# Matching a lysine-rich helical surface: sequence changes in an antibody Fv against a four-helix bundle protein

The target, a four helix bundle protein from Candidatus Amesbacteria, poses a problem of mixed chemistry. The surface facing the antibody is crowded with lysines, but acidic side chains sit among them, and tyrosines and aliphatic residues fill the spaces between. A binder must therefore place negative charge near the lysines, keep it away from the acids, and still bury some nonpolar surface. No laboratory measurements were made: the structures, like the effects on binding, are computational predictions.

Target sequence: MNKKVFTNQLLRSTTSIGANFEEATESQTGKDVIYKLSVVKKEAKENLYWLDLISEAFPVLKVNCATLLQENVELIRIFASIISKKKANLNY

Starting Fv, heavy chain (HC) and light chain (LC): VH: EVQLVESGGGLVQPGGSLRLSCAASGFKIFYPDIHWVRQAPGKGLEWVASIEPVVGEKSYADSVKGRFTISADTSKNTAYLQMNSLRAEDTAVYYCARLHHGGGSDHYGDGFDYWGQGTLVTVSS VL: DIQMTQSPSSLSASVGDRVTITCRASQSIYNYLAWYQQKPGKAPKLLIYSASTLQSGVPSRFSGSRSGTDFTLTISSLQPEDFATYYCQQLFSDVFTFGQGTKVEIK

This is the structural model for those sequences.
Amino acid sequence: MNKKVFTNQLLRSTTSIGANFEEATESQTGKDVIYKLSVVKKEAKENLYWLDLISEAFPVLKVNCATLLQENVELIRIFASIISKKKANLNY
Amino acid sequence: EVQLVESGGGLVQPGGSLRLSCAASGFKIFYPDIHWVRQAPGKGLEWVASIEPVVGEKSYADSVKGRFTISADTSKNTAYLQMNSLRAEDTAVYYCARLHHGGGSDHYGDGFDYWGQGTLVTVSS
Amino acid sequence: DIQMTQSPSSLSASVGDRVTITCRASQSIYNYLAWYQQKPGKAPKLLIYSASTLQSGVPSRFSGSRSGTDFTLTISSLQPEDFATYYCQQLFSDVFTFGQGTKVEIK
């Protein structure tokens, strides 16, 4: 397995999460915030895929990947909660 | 190797119930969203339901709301579709599919990258 | 409730032809669109995701593009194995709607 390929993909996913979260916080409307946060959540879910793949391919990294997987799941749940709350406010 | 295998299809009378299973291998069902898609004989694809195991959220097509329930059991690495109050129009091949983010340059795109071979459900008197 | 209007419903073409299939969303779905190929008796196969990104293992003669809410699947030079039914699907909303399909047949 090619470590460089997995590392580059993880870096791209992490960078994209940060950029899309920043863009979402600068949004002009509640609808824009919901859609941009949905993008951030999808990118965080992509990190789960890469972390799980890395942990299977490199057992020595399994503990470190498990920690990052847990943190990433928590972020996804936070984003999901924010999105749900925003949707409820727009509907009243 | 990623695989999805549906089972539990069969012949059932209108008003009856059936539970479909989607056994996954080669990945952990907790991480990706799992979907059910059906195709009536000679017809197109119709999305039925999804589950996001990470957050526990579920979504259903209007045609099945209140009658179908999607679930996942991570210990068995299997998703389920409980189908109640079945109708003739529910007759279809039922596929399960995995929603997976591709490694594309923009990171915004999704697709169902793996599908099972389907299980036939026939609702007939 | 996003409607995906796919056209044409069927077409006839010869090997080597350039084939174009279109799909229109009833509202903006950004690039959350996938294209699938399905042969009789088989599960669908993912061709294109993110409107224009080629899935691994799919021949480069397949391409996808977007103009607003209009999406296009193009097969640059039709091959014998490309005679199939093609579906678009939006993945923007919580209800993941498919187009009605386009059957590509041998002329």

Residues are numbered sequentially along each chain. In the starting model, HC D33 and HC E52 formed salt bridges with the target lysines K45 and K41/K45, while HC K28 paired with target D52. HC V54 packed on target V73 and I76, and HC Y31 lay against target L48, D52 and L69. The third heavy-chain loop and the light chain covered the region around target Y35, V39 and K42. Each variant below was compared with the reference, meaning the best design up to that point.

## The first light-chain loop and the surface around target Y35

The first variant carried one change, LC Y32D, and was predicted to improve binding. The original tyrosine made only slight contact with target V39 and K42. The aspartate was also lightly placed, near target Y35 and K42, while LC Y30 gained a hydrogen bond to target D32 and HC Y108 gained packing on target E43. An acid probably suits the neighbourhood of K42 better than a neutral ring does, although no salt bridge was modelled there. LC D32 was carried into the reference.

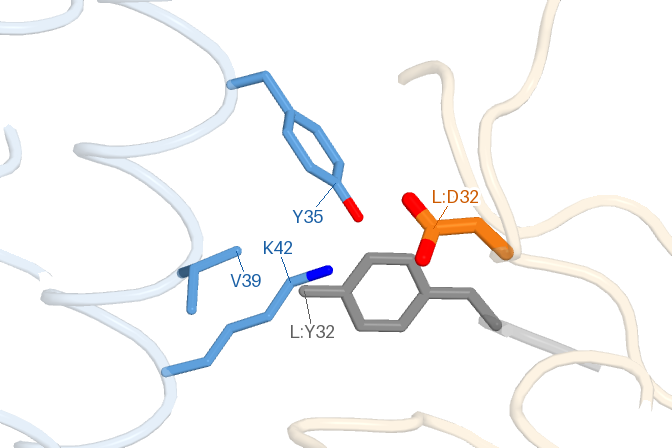
Close-up of LC Y32D with target Y35, V39 and K42; the old side chain is gray, the new one orange and the target residues blue. The close-ups each come from a single predicted structure, whose polar contacts are dashed; the text goes by what most predictions agree on, which may be fewer bonds.

The next variant combined HC V54L, HC H101F, LC Y30T and LC D94E, and was predicted to impair binding. HC L54 kept its backbone hydrogen bond to target R77 and spread its packing over K45, L48 and I76. HC F101 left target K42 and K45 for Y49, and LC E94 preserved the salt bridge with target K87. LC T30, however, had no steady contact, whereas LC Y30 had packed on target Y35 and hydrogen-bonded to D32. Loss of that aromatic, polar side chain is one plausible cause, but the four changes were not separated. The reference stayed as it was.

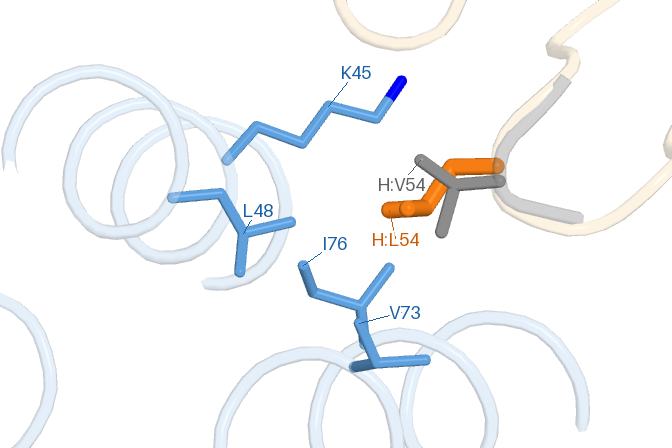
Close-up of HC V54L with target K45, L48, V73 and I76.

## The third heavy-chain loop and its light-chain neighbour

HC G102Y was then tested alone, and its predicted effect on binding was neutral. Both the glycine and the tyrosine only grazed target E46, so the large new ring found little to pack against. Two contacts elsewhere disappeared, HC Y108 with target E43 and the LC Y30 hydrogen bond to target D32, without a clear predicted cost. The reference was retained.

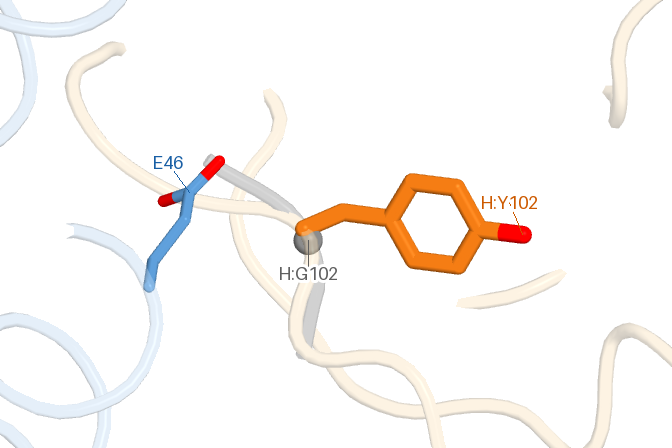
Close-up of HC G102Y with target E46.

In the third light-chain loop, LC F92H was likewise predicted to be neutral. Phenylalanine and histidine both packed on target Y35, and HC V55 gained packing on target R77. One aromatic ring had replaced another on the same tyrosine, which may be why little changed. LC F92 remained in the reference.

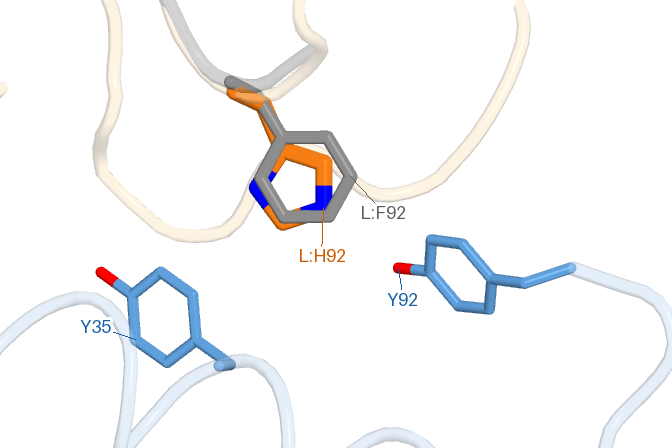
Close-up of LC F92H with target Y35 and Y92.

HC Y108G removed an entire side chain, yet predicted affinity was essentially unchanged. The tyrosine had packed on target V39 and E43; the glycine held no steady contact. The inference is that those tyrosine contacts contributed little on balance. The reference kept HC Y108.

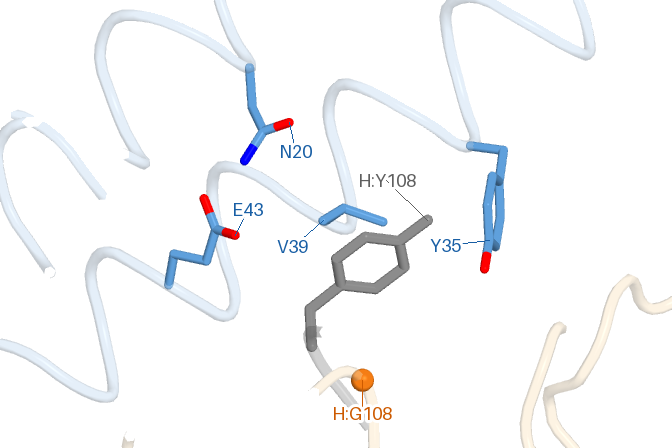
Close-up of HC Y108G with target N20, Y35, V39 and E43.

One position earlier, HC H107V was also predicted to leave binding about the same. Neither the histidine in the reference nor the valine had a steady target contact, so exchanging a polar ring for an aliphatic group had little to act on. The change was not adopted.

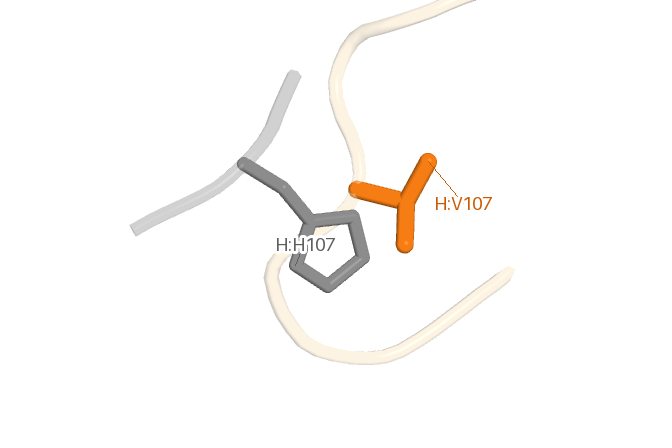
Close-up of HC H107V, where no target residue is close enough to be drawn.

A paired variant, HC L99E with LC F96A, was predicted to be neutral as well. None of the four side chains, old or new, made steady contact with the target. The added negative charge at HC 99 formed no modelled salt bridge in this setting. The reference did not change.

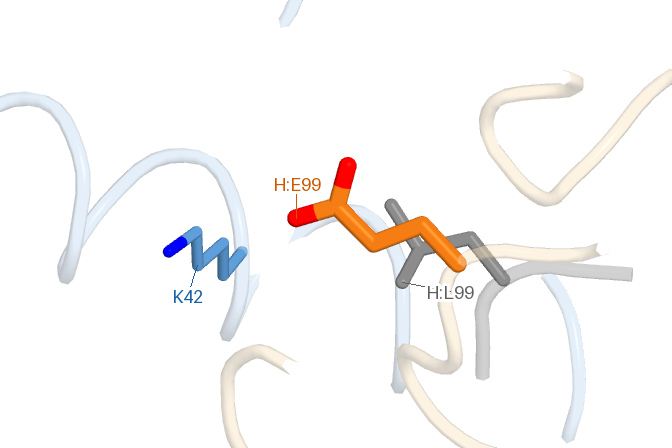
Close-up of HC L99E with target K42.

HC Y108F revisited the tyrosine that glycine had replaced, and again the prediction was neutral. The phenylalanine packed on target E43 and E46 instead of V39 and E43. Removing the hydroxyl cost nothing evident, in keeping with the tolerance already seen at this position. HC Y108 stayed.

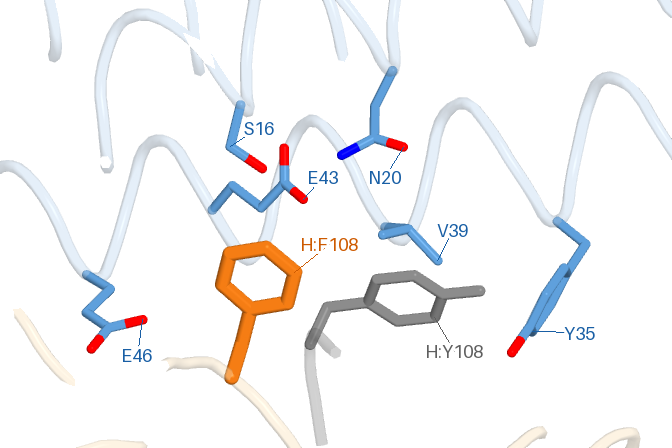
Close-up of HC Y108F with target S16, N20, Y35, V39, E43 and E46.

HC G102R placed a positive charge where tyrosine had been tried, and it too was predicted to have no clear effect on binding. Although arginine and target E46 carry opposite charges, the contact remained slight and no salt bridge appeared. The reference kept HC G102.

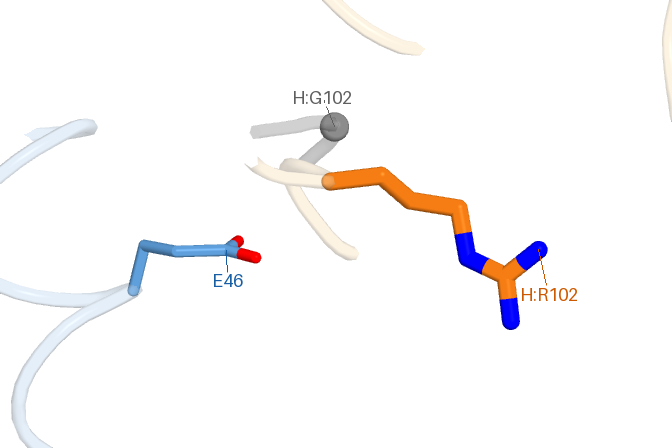
Close-up of HC G102R with target E46.

Four changes in the same loop followed together, HC L99E, H101P, Y108A and D110V, and the combination was predicted to boost binding. HC E99 now lay lightly against target K42. HC P101 packed on target Y49, where the histidine had packed on K42 and K45, and HC A108 packed on target Y35 and V39. HC V110 gave up the salt bridge that D110 had made with target K42, keeping only a light touch. The small nonpolar alanine may fit the Y35/V39 surface well, but the contacts do not show which change mattered; L99E had been neutral when paired with LC F96A. All four entered the reference.

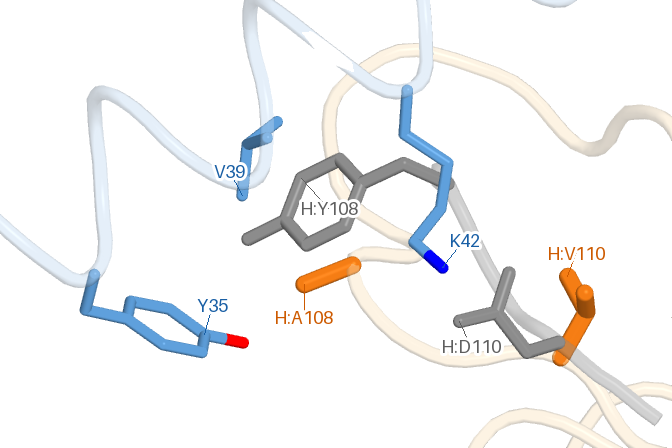
Close-up of HC Y108A and HC D110V with target Y35, V39 and K42, the old binder laid onto the new pose.

HC H107S and LC F92Y were introduced together, and predicted affinity was higher. HC S107 made a backbone hydrogen bond to target K42, which the histidine had only brushed. The unchanged HC S105 gained hydrogen bonds to the same lysine through both its backbone and its side chain. LC Y92 kept the packing on target Y35 and added a hydrogen bond to target Y92. More polar contacts around K42 and the target tyrosine probably helped, though the two changes were not tested separately. Both were carried forward.

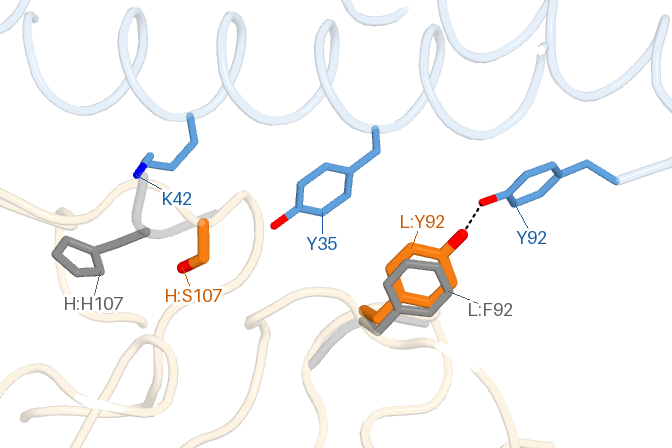
Close-up of LC F92Y and HC H107S with target Y35, K42 and Y92.

## The first two heavy-chain loops and the charged helix face

The next variant joined HC F30Y, HC Y31E and HC S105V to LC D32Y, which restored the original light-chain residue. It was predicted to be strongly deleterious, and the binding pose shifted. HC Y30 gained packing on target L48 and hydrogen bonds to K45 and D52, while new salt bridges linked HC E57 to target K41 and HC E99 to K42. Against these, HC E31 lost the tyrosine's packing on target L48 and L69 and put a negative charge close to D52. The salt bridges from HC K28 to target D52 and from HC E52 to K41 were lost, as were the HC S105 and S107 hydrogen bonds to K42. Like-charge repulsion at D52 is a reasonable partial explanation, but the individual effects remain unresolved. The reference was kept.

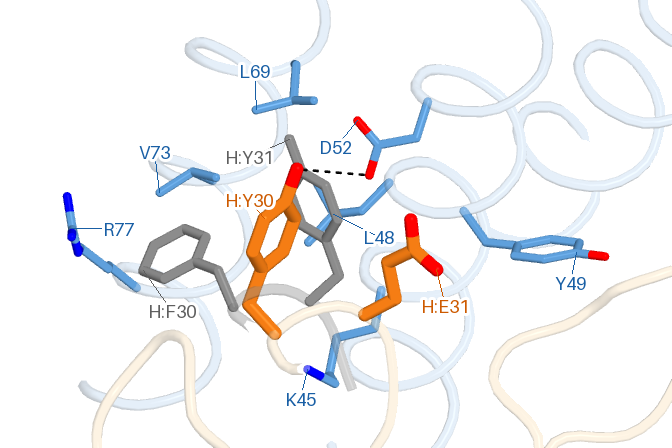
Close-up of HC Y31E and HC F30Y with target K45, L48, Y49, D52, L69, V73 and R77.

HC E52Y and HC S105N were combined next, and the pair was predicted to impair binding, again with a shifted pose. HC E52 had bridged target K41 and K45; HC Y52 packed on K45 and I76 but could not supply the negative charge. HC N105 lost the serine's hydrogen bonds to target K42. HC V54 also gave up its packing on target I76 and its backbone hydrogen bond to R77, though it gained packing on L48. A new salt bridge from HC E57 to target K41 did not offset the whole. Loss of the acid at HC 52 probably contributed, but HC S105N may have done so too. Neither change was kept.

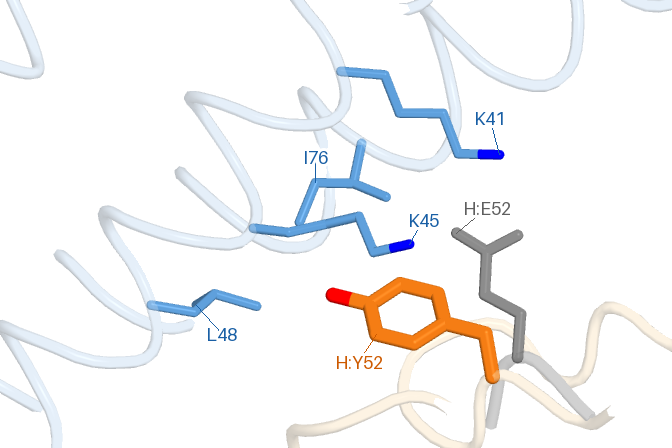
Close-up of HC E52Y with target K41, K45, L48 and I76.

A variant spanning both chains, HC F30A, HC G103Y, LC Y30N and LC Y92K, was predicted to diminish binding. HC Y103 formed a backbone hydrogen bond to target E46 and packed on W50, while HC A30 lost the slight contacts of the phenylalanine with target V73 and R77. LC N30 and LC K92 still packed on target Y35, but the hydrogen bonds from the two original tyrosines, to target D32 and Y92, were gone. Those losses may explain the result in part; no single change can be held responsible. The reference was unaltered.

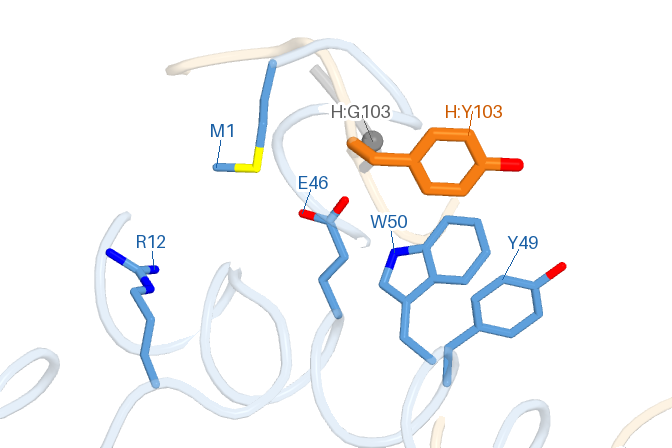
Close-up of HC G103Y with target M1, R12, E46, Y49 and W50.

HC E52D and HC V54I made two conservative changes together, and the predicted effect was neutral. HC D52 retained the salt bridges to target K41 and K45 but not the packing on K45. HC I54 kept its contact with target I76 and its backbone hydrogen bond to R77, but not the packing on V73. Preserving charge at one position and aliphatic character at the other probably preserved most of the interaction. The reference stood.

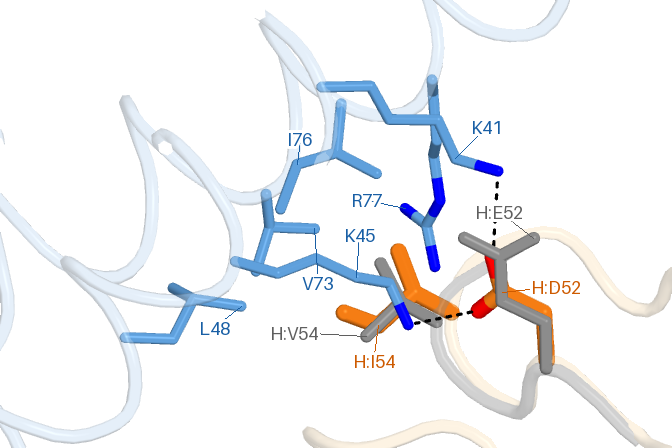
Close-up of HC V54I and HC E52D with target K41, K45, L48, V73, I76 and R77.

## The resulting design

The best design overall was the reference established by HC H107S and LC F92Y. Relative to the start it contained HC L99E, H101P, H107S, Y108A and D110V, plus LC Y32D and F92Y. Its predicted affinity was far higher than that of the starting Fv.

Final Fv, heavy and light chains: VH: EVQLVESGGGLVQPGGSLRLSCAASGFKIFYPDIHWVRQAPGKGLEWVASIEPVVGEKSYADSVKGRFTISADTSKNTAYLQMNSLRAEDTAVYYCAREHPGGGSDSAGVGFDYWGQGTLVTVSS VL: DIQMTQSPSSLSASVGDRVTITCRASQSIYNDLAWYQQKPGKAPKLLIYSASTLQSGVPSRFSGSRSGTDFTLTISSLQPEDFATYYCQQLYSDVFTFGQGTKVEIK

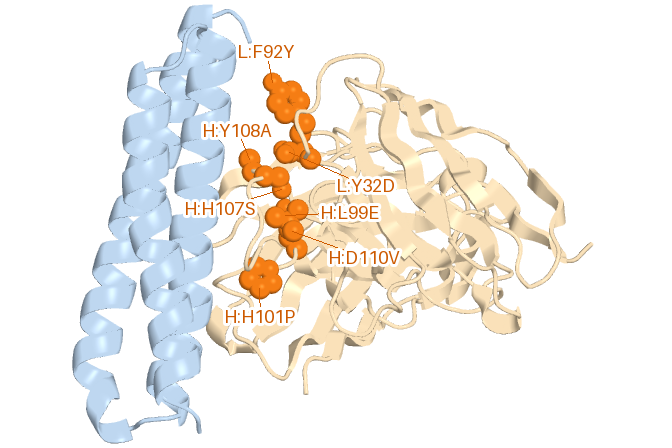
The whole final complex, with the target pale blue, the binder pale orange, and the side chains that differ from the start shown as orange spheres.

## What this target wants from a binder

The predictions favored an acid at HC 52, facing target K41 and K45. Aspartate served about as well as glutamate, whereas tyrosine appeared in a weaker variant that also altered HC S105. HC D33, never varied, supplied a further salt bridge to K45. Near target D52 the preference ran the other way: HC K28 complemented its charge, and an acid at HC 31 is best avoided, although that evidence came from a combined variant.

At HC 54, a compact aliphatic side chain suited the V73/I76 surface; isoleucine was tolerated, and leucine was tested only within a weaker combination. Around target K42, serines at HC 105 and 107 offered hydrogen bonds, and both replacements at HC 105 occurred in weaker combinations. HC 108 accepted glycine, phenylalanine or tyrosine with little difference, while alanine belonged to a favorable set. Bulk or positive charge at HC 102 gained nothing.

On the light chain, the predictions favored aspartate at position 32, the one beneficial change seen in isolation. Tyrosines at positions 30 and 92 combined packing on target Y35 with hydrogen bonds, and replacing them is a risk, though never one tested alone for position 30. Overall, the modelled interface rewarded charges matched to their neighbours and aromatic or small nonpolar groups set against Y35 and V39, rather than added size for its own sake.